Design review of a minibinder against a CdiA-CT RNase A domain

The target is a bacterial CdiA-CT RNase A domain-containing protein from Actinomycetes, possibly a single domain of it.

Target sequence: MLAGKTPVLVHNSNCNLAQHEAAGGHAIARLVGKTDAELAARNIRYSSTFTDLAAAERATGGNLAANQGQVSQWLSGNGRRLVINGPMSAADGRVYERATQSILSPSGVTTVLQRNPSMPNGYHIVTSYPSP

Starting binder, 72 residues: QHNLEFESEEGRKLFEKLVKMFRELFEKYGKDFDEFEKEMYEEAKKIKDHMSDEELIEYYRDYYRDVEEEFR

Modelled complex:
Amino acid sequence: MLAGKTPVLVHNSNCNLAQHEAAGGHAIARLVGKTDAELAARNIRYSSTFTDLAAAERATGGNLAANQGQVSQWLSGNGRRLVINGPMSAADGRVYERATQSILSPSGVTTVLQRNPSMPNGYHIVTSYPSP
Amino acid sequence: QHNLEFESEEGRKLFEKLVKMFRELFEKYGKDFDEFEKEMYEEAKKIKDHMSDEELIEYYRDYYRDVEEEFR
Repeated sequence: MLAGKTPVLVHNSNCNLAQHEAAGGHAIARLVGKTDAELAARNIRYSSTFTDLAAAERATGGNLAANQGQVSQWLSGNGRRLVINGPMSAADGRVYERATQSILSPSGVTTVLQRNPSMPNGYHIVTSYPSP
Repeated sequence: QHNLEFESEEGRKLFEKLVKMFRELFEKYGKDFDEFEKEMYEEAKKIKDHMSDEELIEYYRDYYRDVEEEFR
């Protein structure tokens, strides 16, 4: 461990949520490992969580890969934020639906990117969450 | 179209105030706001069901700061 906040080597699909959260994202703090009580307490139409950080990185990385063409086009333009949607494993997250007070399996993942020249890929992840 | 449903009337008014603030920012720097306004509403439609009104407002306040820094 380096002095304090040790960087770790990233070996996967460029989806290191800790790095993106340091750049201004909120995915880990809000959307990973939440209990059913925490989801319900948000009192919003759909409150969701990834089961753990590995699930969040798997789902978000998969979404980026599934939408690689759209992300590349967006990066070559001048747009500031991009919302992408893609499939994810139902085992990697849960969605609390307020109207029914029920836990649903996610049908996909929604990820919001912000253009950020300071990041290696030119963007950071603002948020990412399982969606119904 | 700008047909968003908010959890409260106060939230809707705050969002509309933010849209006006963005318009003024773009005008100050001679930038075209019409396409951005359309994109802003389209984006909000995609994300609002997973946010409270307060979280959505925070999202766009953060966005405003980023755009303001870009324009300077």

Every structure and outcome described here is a computed prediction, with no binding measurements behind it.

The first candidate makes the binder edit F26A, and predicted affinity turns out lower. Neither side chain at this helix 1 position keeps a contact with the target, so the interface does not explain the drop. Removing a large ring may loosen the binder's own packing. The starting design stays.

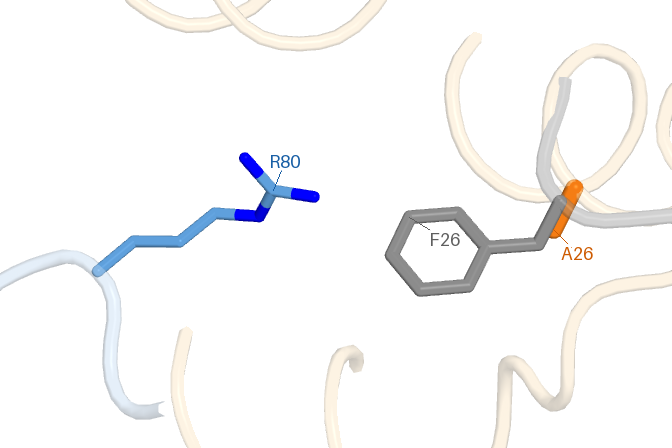
Binder edit F26A near target R80, with the old side chain in gray, the new one in orange and the target in blue. The close-ups each come from a single predicted structure, whose polar contacts are dashed; some don't hold up in repeat predictions, and the text doesn't count them.

After E7K, F26Y, I47E and D66Q together, modelled binding deteriorates sharply. Binder loop residue E7 trades its salt bridge with target R98 for a nearby like charge, a plausible penalty. Binder Q66 rests against target Q114 without the aspartate's salt bridge to target R81, binder E47 hydrogen bonds to target Y129, and binder Y26 has no lasting contact. The damage cannot be assigned to any one edit, and all are dropped.

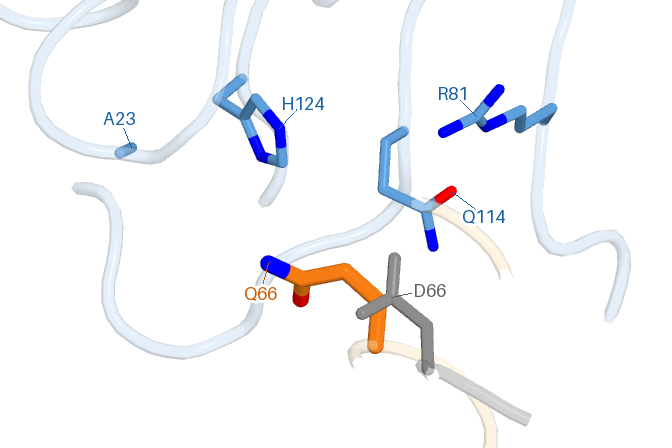
Binder edit D66Q with target A23, R81, Q114 and H124.

Introduced into the binder, I47G and E70I give a much lower predicted affinity. Glycine removes light helix 2 contacts with target V83, V112 and Y129, and may destabilize that helix. In helix 3, I70 lies against target R80 but cannot pair with its charge as glutamate does. Either loss could matter, and neither edit is kept.

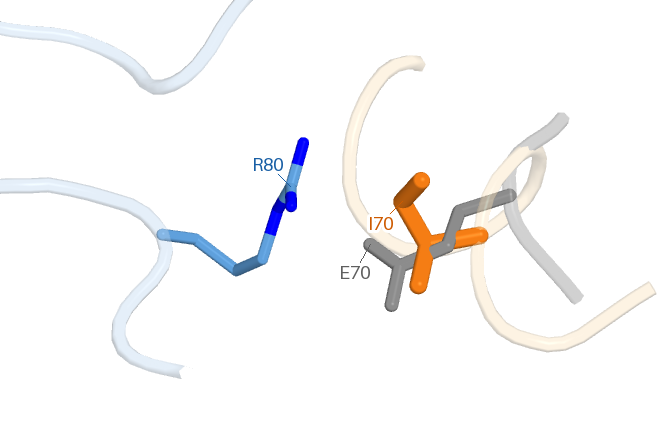
Binder edit E70I beside target R80.

The prediction for D66N places it above the best design so far. In helix 3, aspartate forms a salt bridge with target R81 and a hydrogen bond with target Q114, whereas asparagine only grazes Q114. Losing these bonds does not explain a gain, though a neutral side chain may cost less to shield from water here. D66N is carried forward.

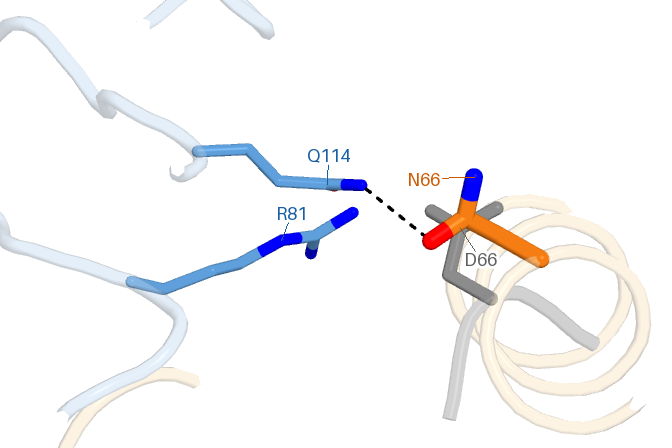
Binder edit D66N with target R81 and Q114.

Relative to the best design so far, D49W, H50S, N66Y and V67D greatly weaken the predicted association. The candidate cannot be placed reliably on the target, so its contacts are unknown. Before the edits, binder loop residue D49 forms a salt bridge with target R45, and binder H50 sits against target Y46, Y129 and S131. The two helix 3 positions make only glancing contacts, which makes the loop a likely but unproven source of the loss. All four edits are discarded.

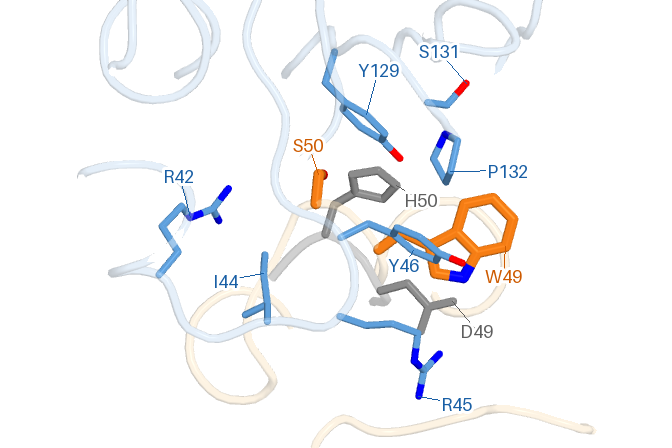
Binder edits H50S and D49W with target residues including R42, R45, Y46, Y129 and S131.

Computed affinity following A44F turns out essentially unchanged. This helix 2 position holds no persistent target contact with either side chain, although binder E55 now leans on target R30. The larger ring appears tolerated without adding anything useful, and A44 stays.

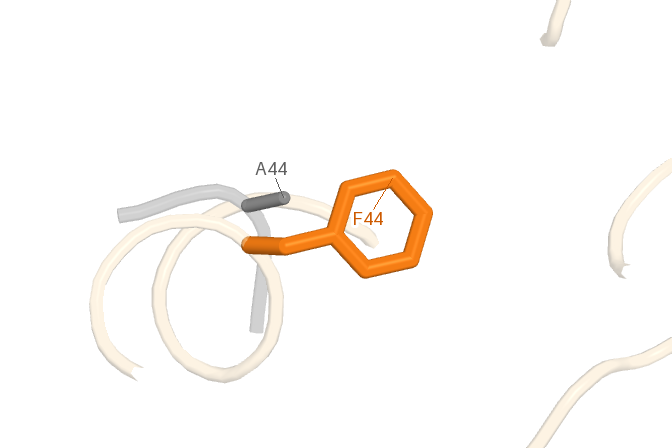
Binder edit A44F, with no target residue near enough to draw.

With E43L and F71W, predicted binding falls steeply. Binder L43 in helix 2 settles against target R81 and V83, and binder W71 in helix 3 against target R80, where the original residues make only light contact. Closer packing is evidently not enough. Removing an acid near R81 may be costly, and the salt bridge from binder E7 to target R98 also disappears, but the two edits' effects cannot be separated. Both are dropped.

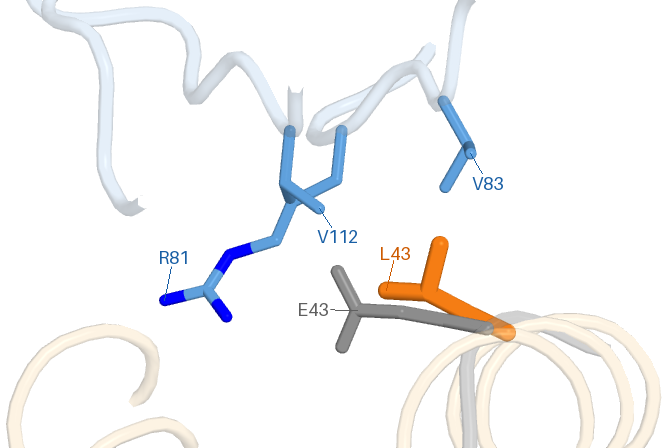
Binder edit E43L with target R81, V83 and V112.

Introduced alone, E43R severely compromises the expected affinity. The glutamate lies close to target R81, V83 and V112, while the arginine candidate has no dependable bound arrangement. A long, positive side chain next to R81 probably brings repulsion or crowding. Together with the leucine candidate, this suggests that the acid is worth having, and E43 stays.

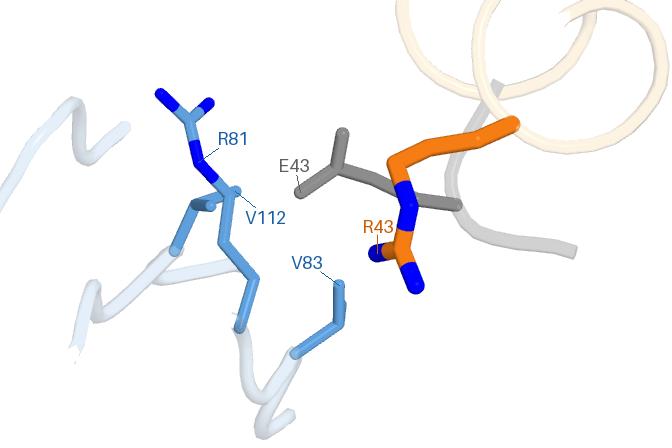
Binder edit E43R with target R81, V83 and V112.

Modelled against the target, I47V with N66S ranks above the best design so far. Valine preserves the isoleucine's light helix 2 contacts with target V112 and Y129. In helix 3, serine hydrogen bonds to target Q114, which asparagine only brushes, and binder Y63 now also rests on Q114. A small hydroxyl side chain may let this helix seat better, although its contribution is not isolated from the valine's. Both edits are carried forward.

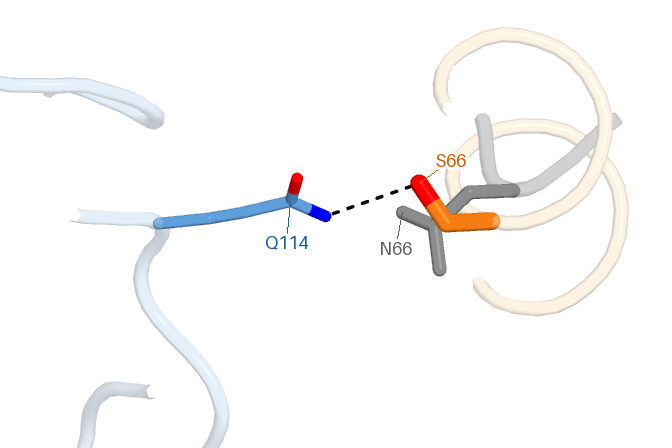
Binder edit N66S beside target Q114.

Compared with that design, F36L weakens the predicted association. Both side chains at this helix 2 position just reach target R80. Elsewhere, binder Y63 shifts from target Q114 toward R80, and the hydrogen bond from binder Y59 to target R81 gives way to one involving the backbone. The direct contacts offer little explanation, but the ring may help hold the binder's helices in place. F36 is retained.

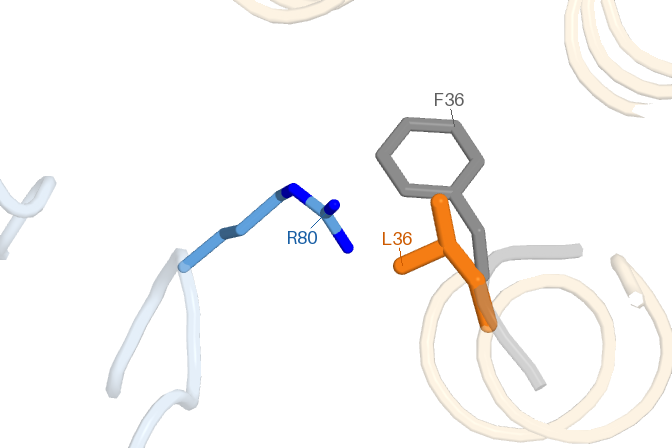
Binder edit F36L beside target R80.

Predicted affinity after F26Y comes out lower. The added hydroxyl turns a marginal helix 1 contact with target R80 into a hydrogen bond. However, binder E43 loses the salt bridge it makes with target R81 in the best design so far, and binder Y63 leaves target Q114. Since alanine also does worse here, the position may need both the bulk and the nonpolar character of phenylalanine. F26 stays.

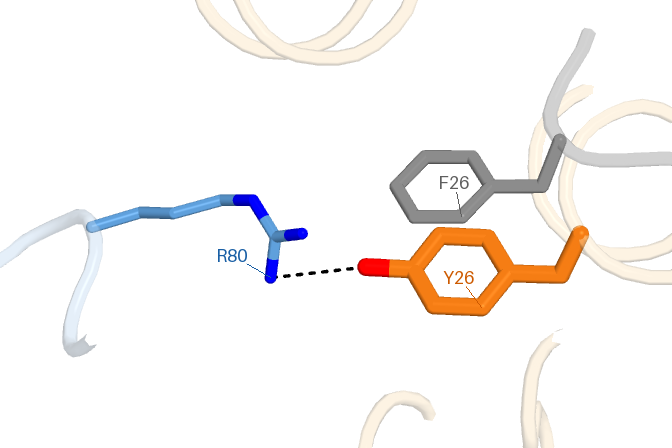
Binder edit F26Y beside target R80.

After H50F and S52M, modelled binding deteriorates badly, and the binder's position on the target becomes uncertain. Both edits lie in the loop between helices 2 and 3. There, binder H50 normally nestles against target Y46, Y129 and S131 and makes a backbone hydrogen bond to target R42, while binder S52 skims target I44. Both candidates that replace H50 lose a defined placement, which hints that this compact polar ring matters, although neither changes it alone. The pair is dropped.

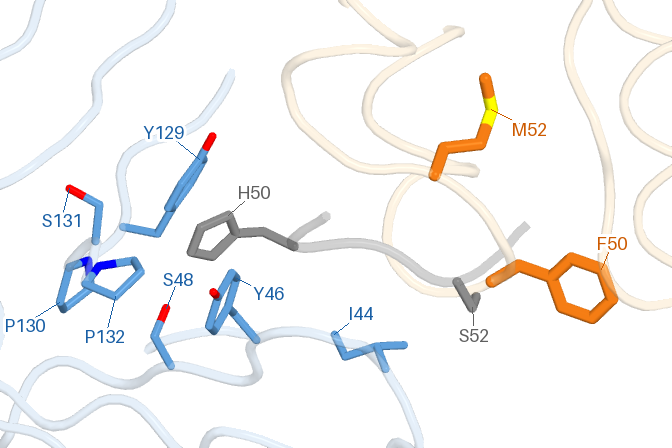
Binder edits H50F and S52M laid onto the earlier design's pose, with target residues including I44, Y46, Y129 and S131.

Introduced together, L18F, K48Y, M51F and Y63E reduce the computed affinity. In helix 3, E63 adds a salt bridge with target R81 but gives up the tyrosine's packing on target Q114. Binder E43 loses its own bridge to R81, so the two acids may compete for one partner. Binder F18 in helix 1 stays off the interface, while binder Y48 lightly meets target R45 and binder F51 grazes target I44 and T127. No single cause is established, and none of the edits is kept.

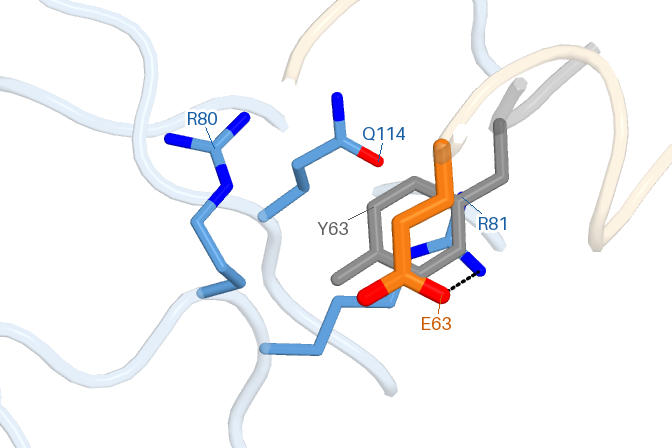
Binder edit Y63E with target R80, R81 and Q114.

The prediction for E55D places it about level with the best design so far. The shorter acid in helix 3 keeps the salt bridge with target R42 and adds one with target R30, while binder H50 loses its backbone hydrogen bond to R42. These changes may offset each other. Either acid seems to suit this basic patch, and E55 stays.

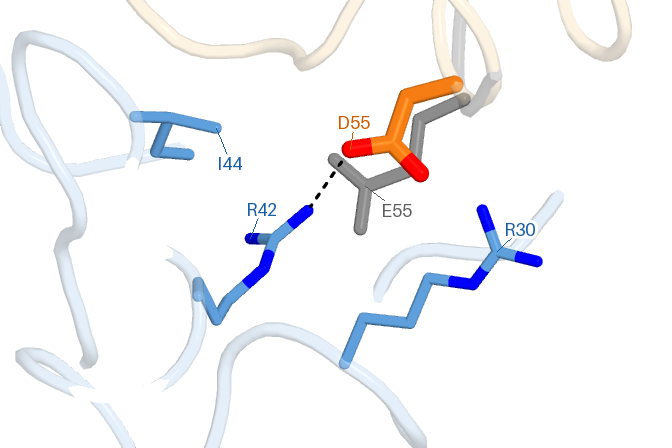
Binder edit E55D with target R30, R42 and I44.

Relative to the best design so far, V47H greatly weakens the modelled association. Like valine, histidine only skirts target V112 and Y129, and it also brushes target V83. The losses appear elsewhere: binder E7 and E43 lose their salt bridges with target R98 and R81, respectively, and binder K46 comes off V83. A larger, polar ring may fit poorly beside this nonpolar surface and displace helix 2. V47 is retained.

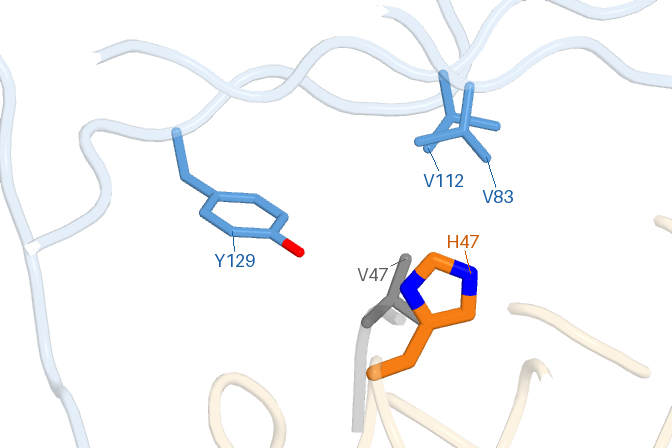
Binder edit V47H with target V83, V112 and Y129.

Expected affinity following Y63L turns out about the same. Leucine keeps the helix 3 packing against target R81, though not against target Q114, suggesting that a nonpolar side chain can stand in for the ring. Binder E43 loses its salt bridge, and binder Y59 switches to a backbone hydrogen bond with R81. Those shifts also occur in poorer candidates, so by themselves they probably do not explain the earlier drops. Y63 stays.

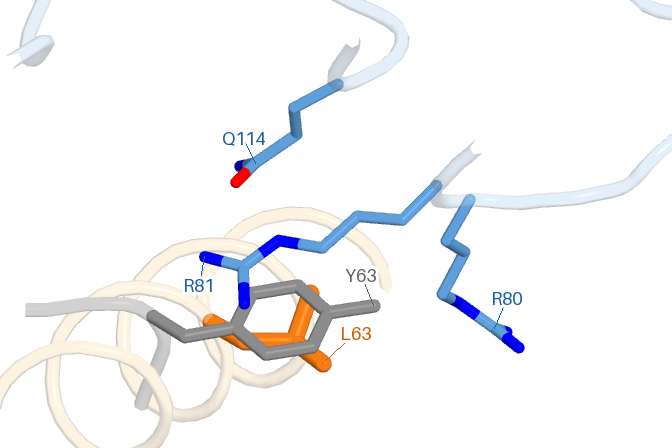
Binder edit Y63L with target R80, R81 and Q114.

After I4 replaces leucine (L4I) alongside G11Q, K31Y and K46H, predicted binding improves. In helix 2, H46 keeps the lysine's packing against target V83 and adds a backbone hydrogen bond to target Y129. Binder E39 now lies against target G79 and hydrogen bonds to the backbone of target R80 and R81. Binder loop positions 4 and 31 and helix 1 position 11 have no sustained target contact before or after. Histidine is the most direct explanation, but replacing a helical glycine could also steady the fold, so the credit belongs to the group. All four edits are kept.

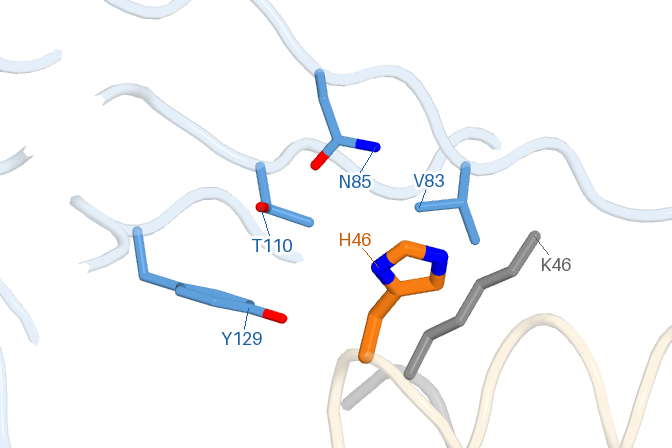
Binder edit K46H with target V83, N85, T110 and Y129.

This candidate is the best overall and is predicted to bind far better than the starting design. It carries L4I, G11Q, K31Y, K46H, I47V and D66S, the last reached by way of asparagine.

Final binder: QHNIEFESEEQRKLFEKLVKMFRELFEKYGYDFDEFEKEMYEEAKHVKDHMSDEELIEYYRDYYRSVEEEFR

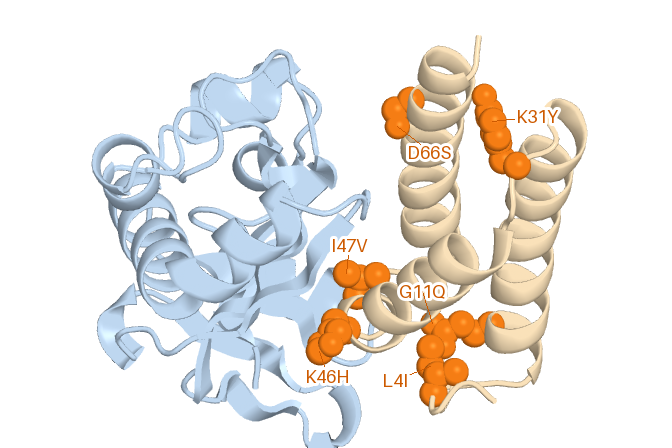
The whole final complex, with the target in pale blue, the binder in pale orange and side chains that differ from the start as orange spheres.

The predictions favor a binder that meets this target's many arginines with well-placed acids. Binder E7 pairs with target R98, and in the same order E43 pairs with R81, D49 with R45, E55 with R42, E58 with R30 and E70 with R80. Aspartate serves about equally at binder position 55. Not every salt bridge helps, however: binder position 66 does better with neutral asparagine than with aspartate, and the best design has a serine there, bonded to target Q114.

The favored interface also relies on helix 2 and the following loop for packing and backbone hydrogen bonds. Binder E39 engages the target backbone at R80 and R81, binder H46 meets target V83 and Y129, binder D49 pairs backbones with target Y46, and binder H50 sits against target Y46 and Y129. In helix 3, binder Y59 hydrogen bonds to target R81 and rests on target V126, while binder position 63 accepts tyrosine or leucine against R81. The predictions also favor phenylalanine at binder positions 26 and 36 and a compact, branched, nonpolar residue at 47.

The clearest edits to avoid are arginine at binder position 43 and histidine at 47. Replacing binder D49 or H50, reversing the charge of E7 and removing that of E70 also look risky, although that evidence comes only from combined edits. An added hydrogen bond or closer packing does not reliably improve predicted binding, so each edit needs to be judged by its effect on the whole interface.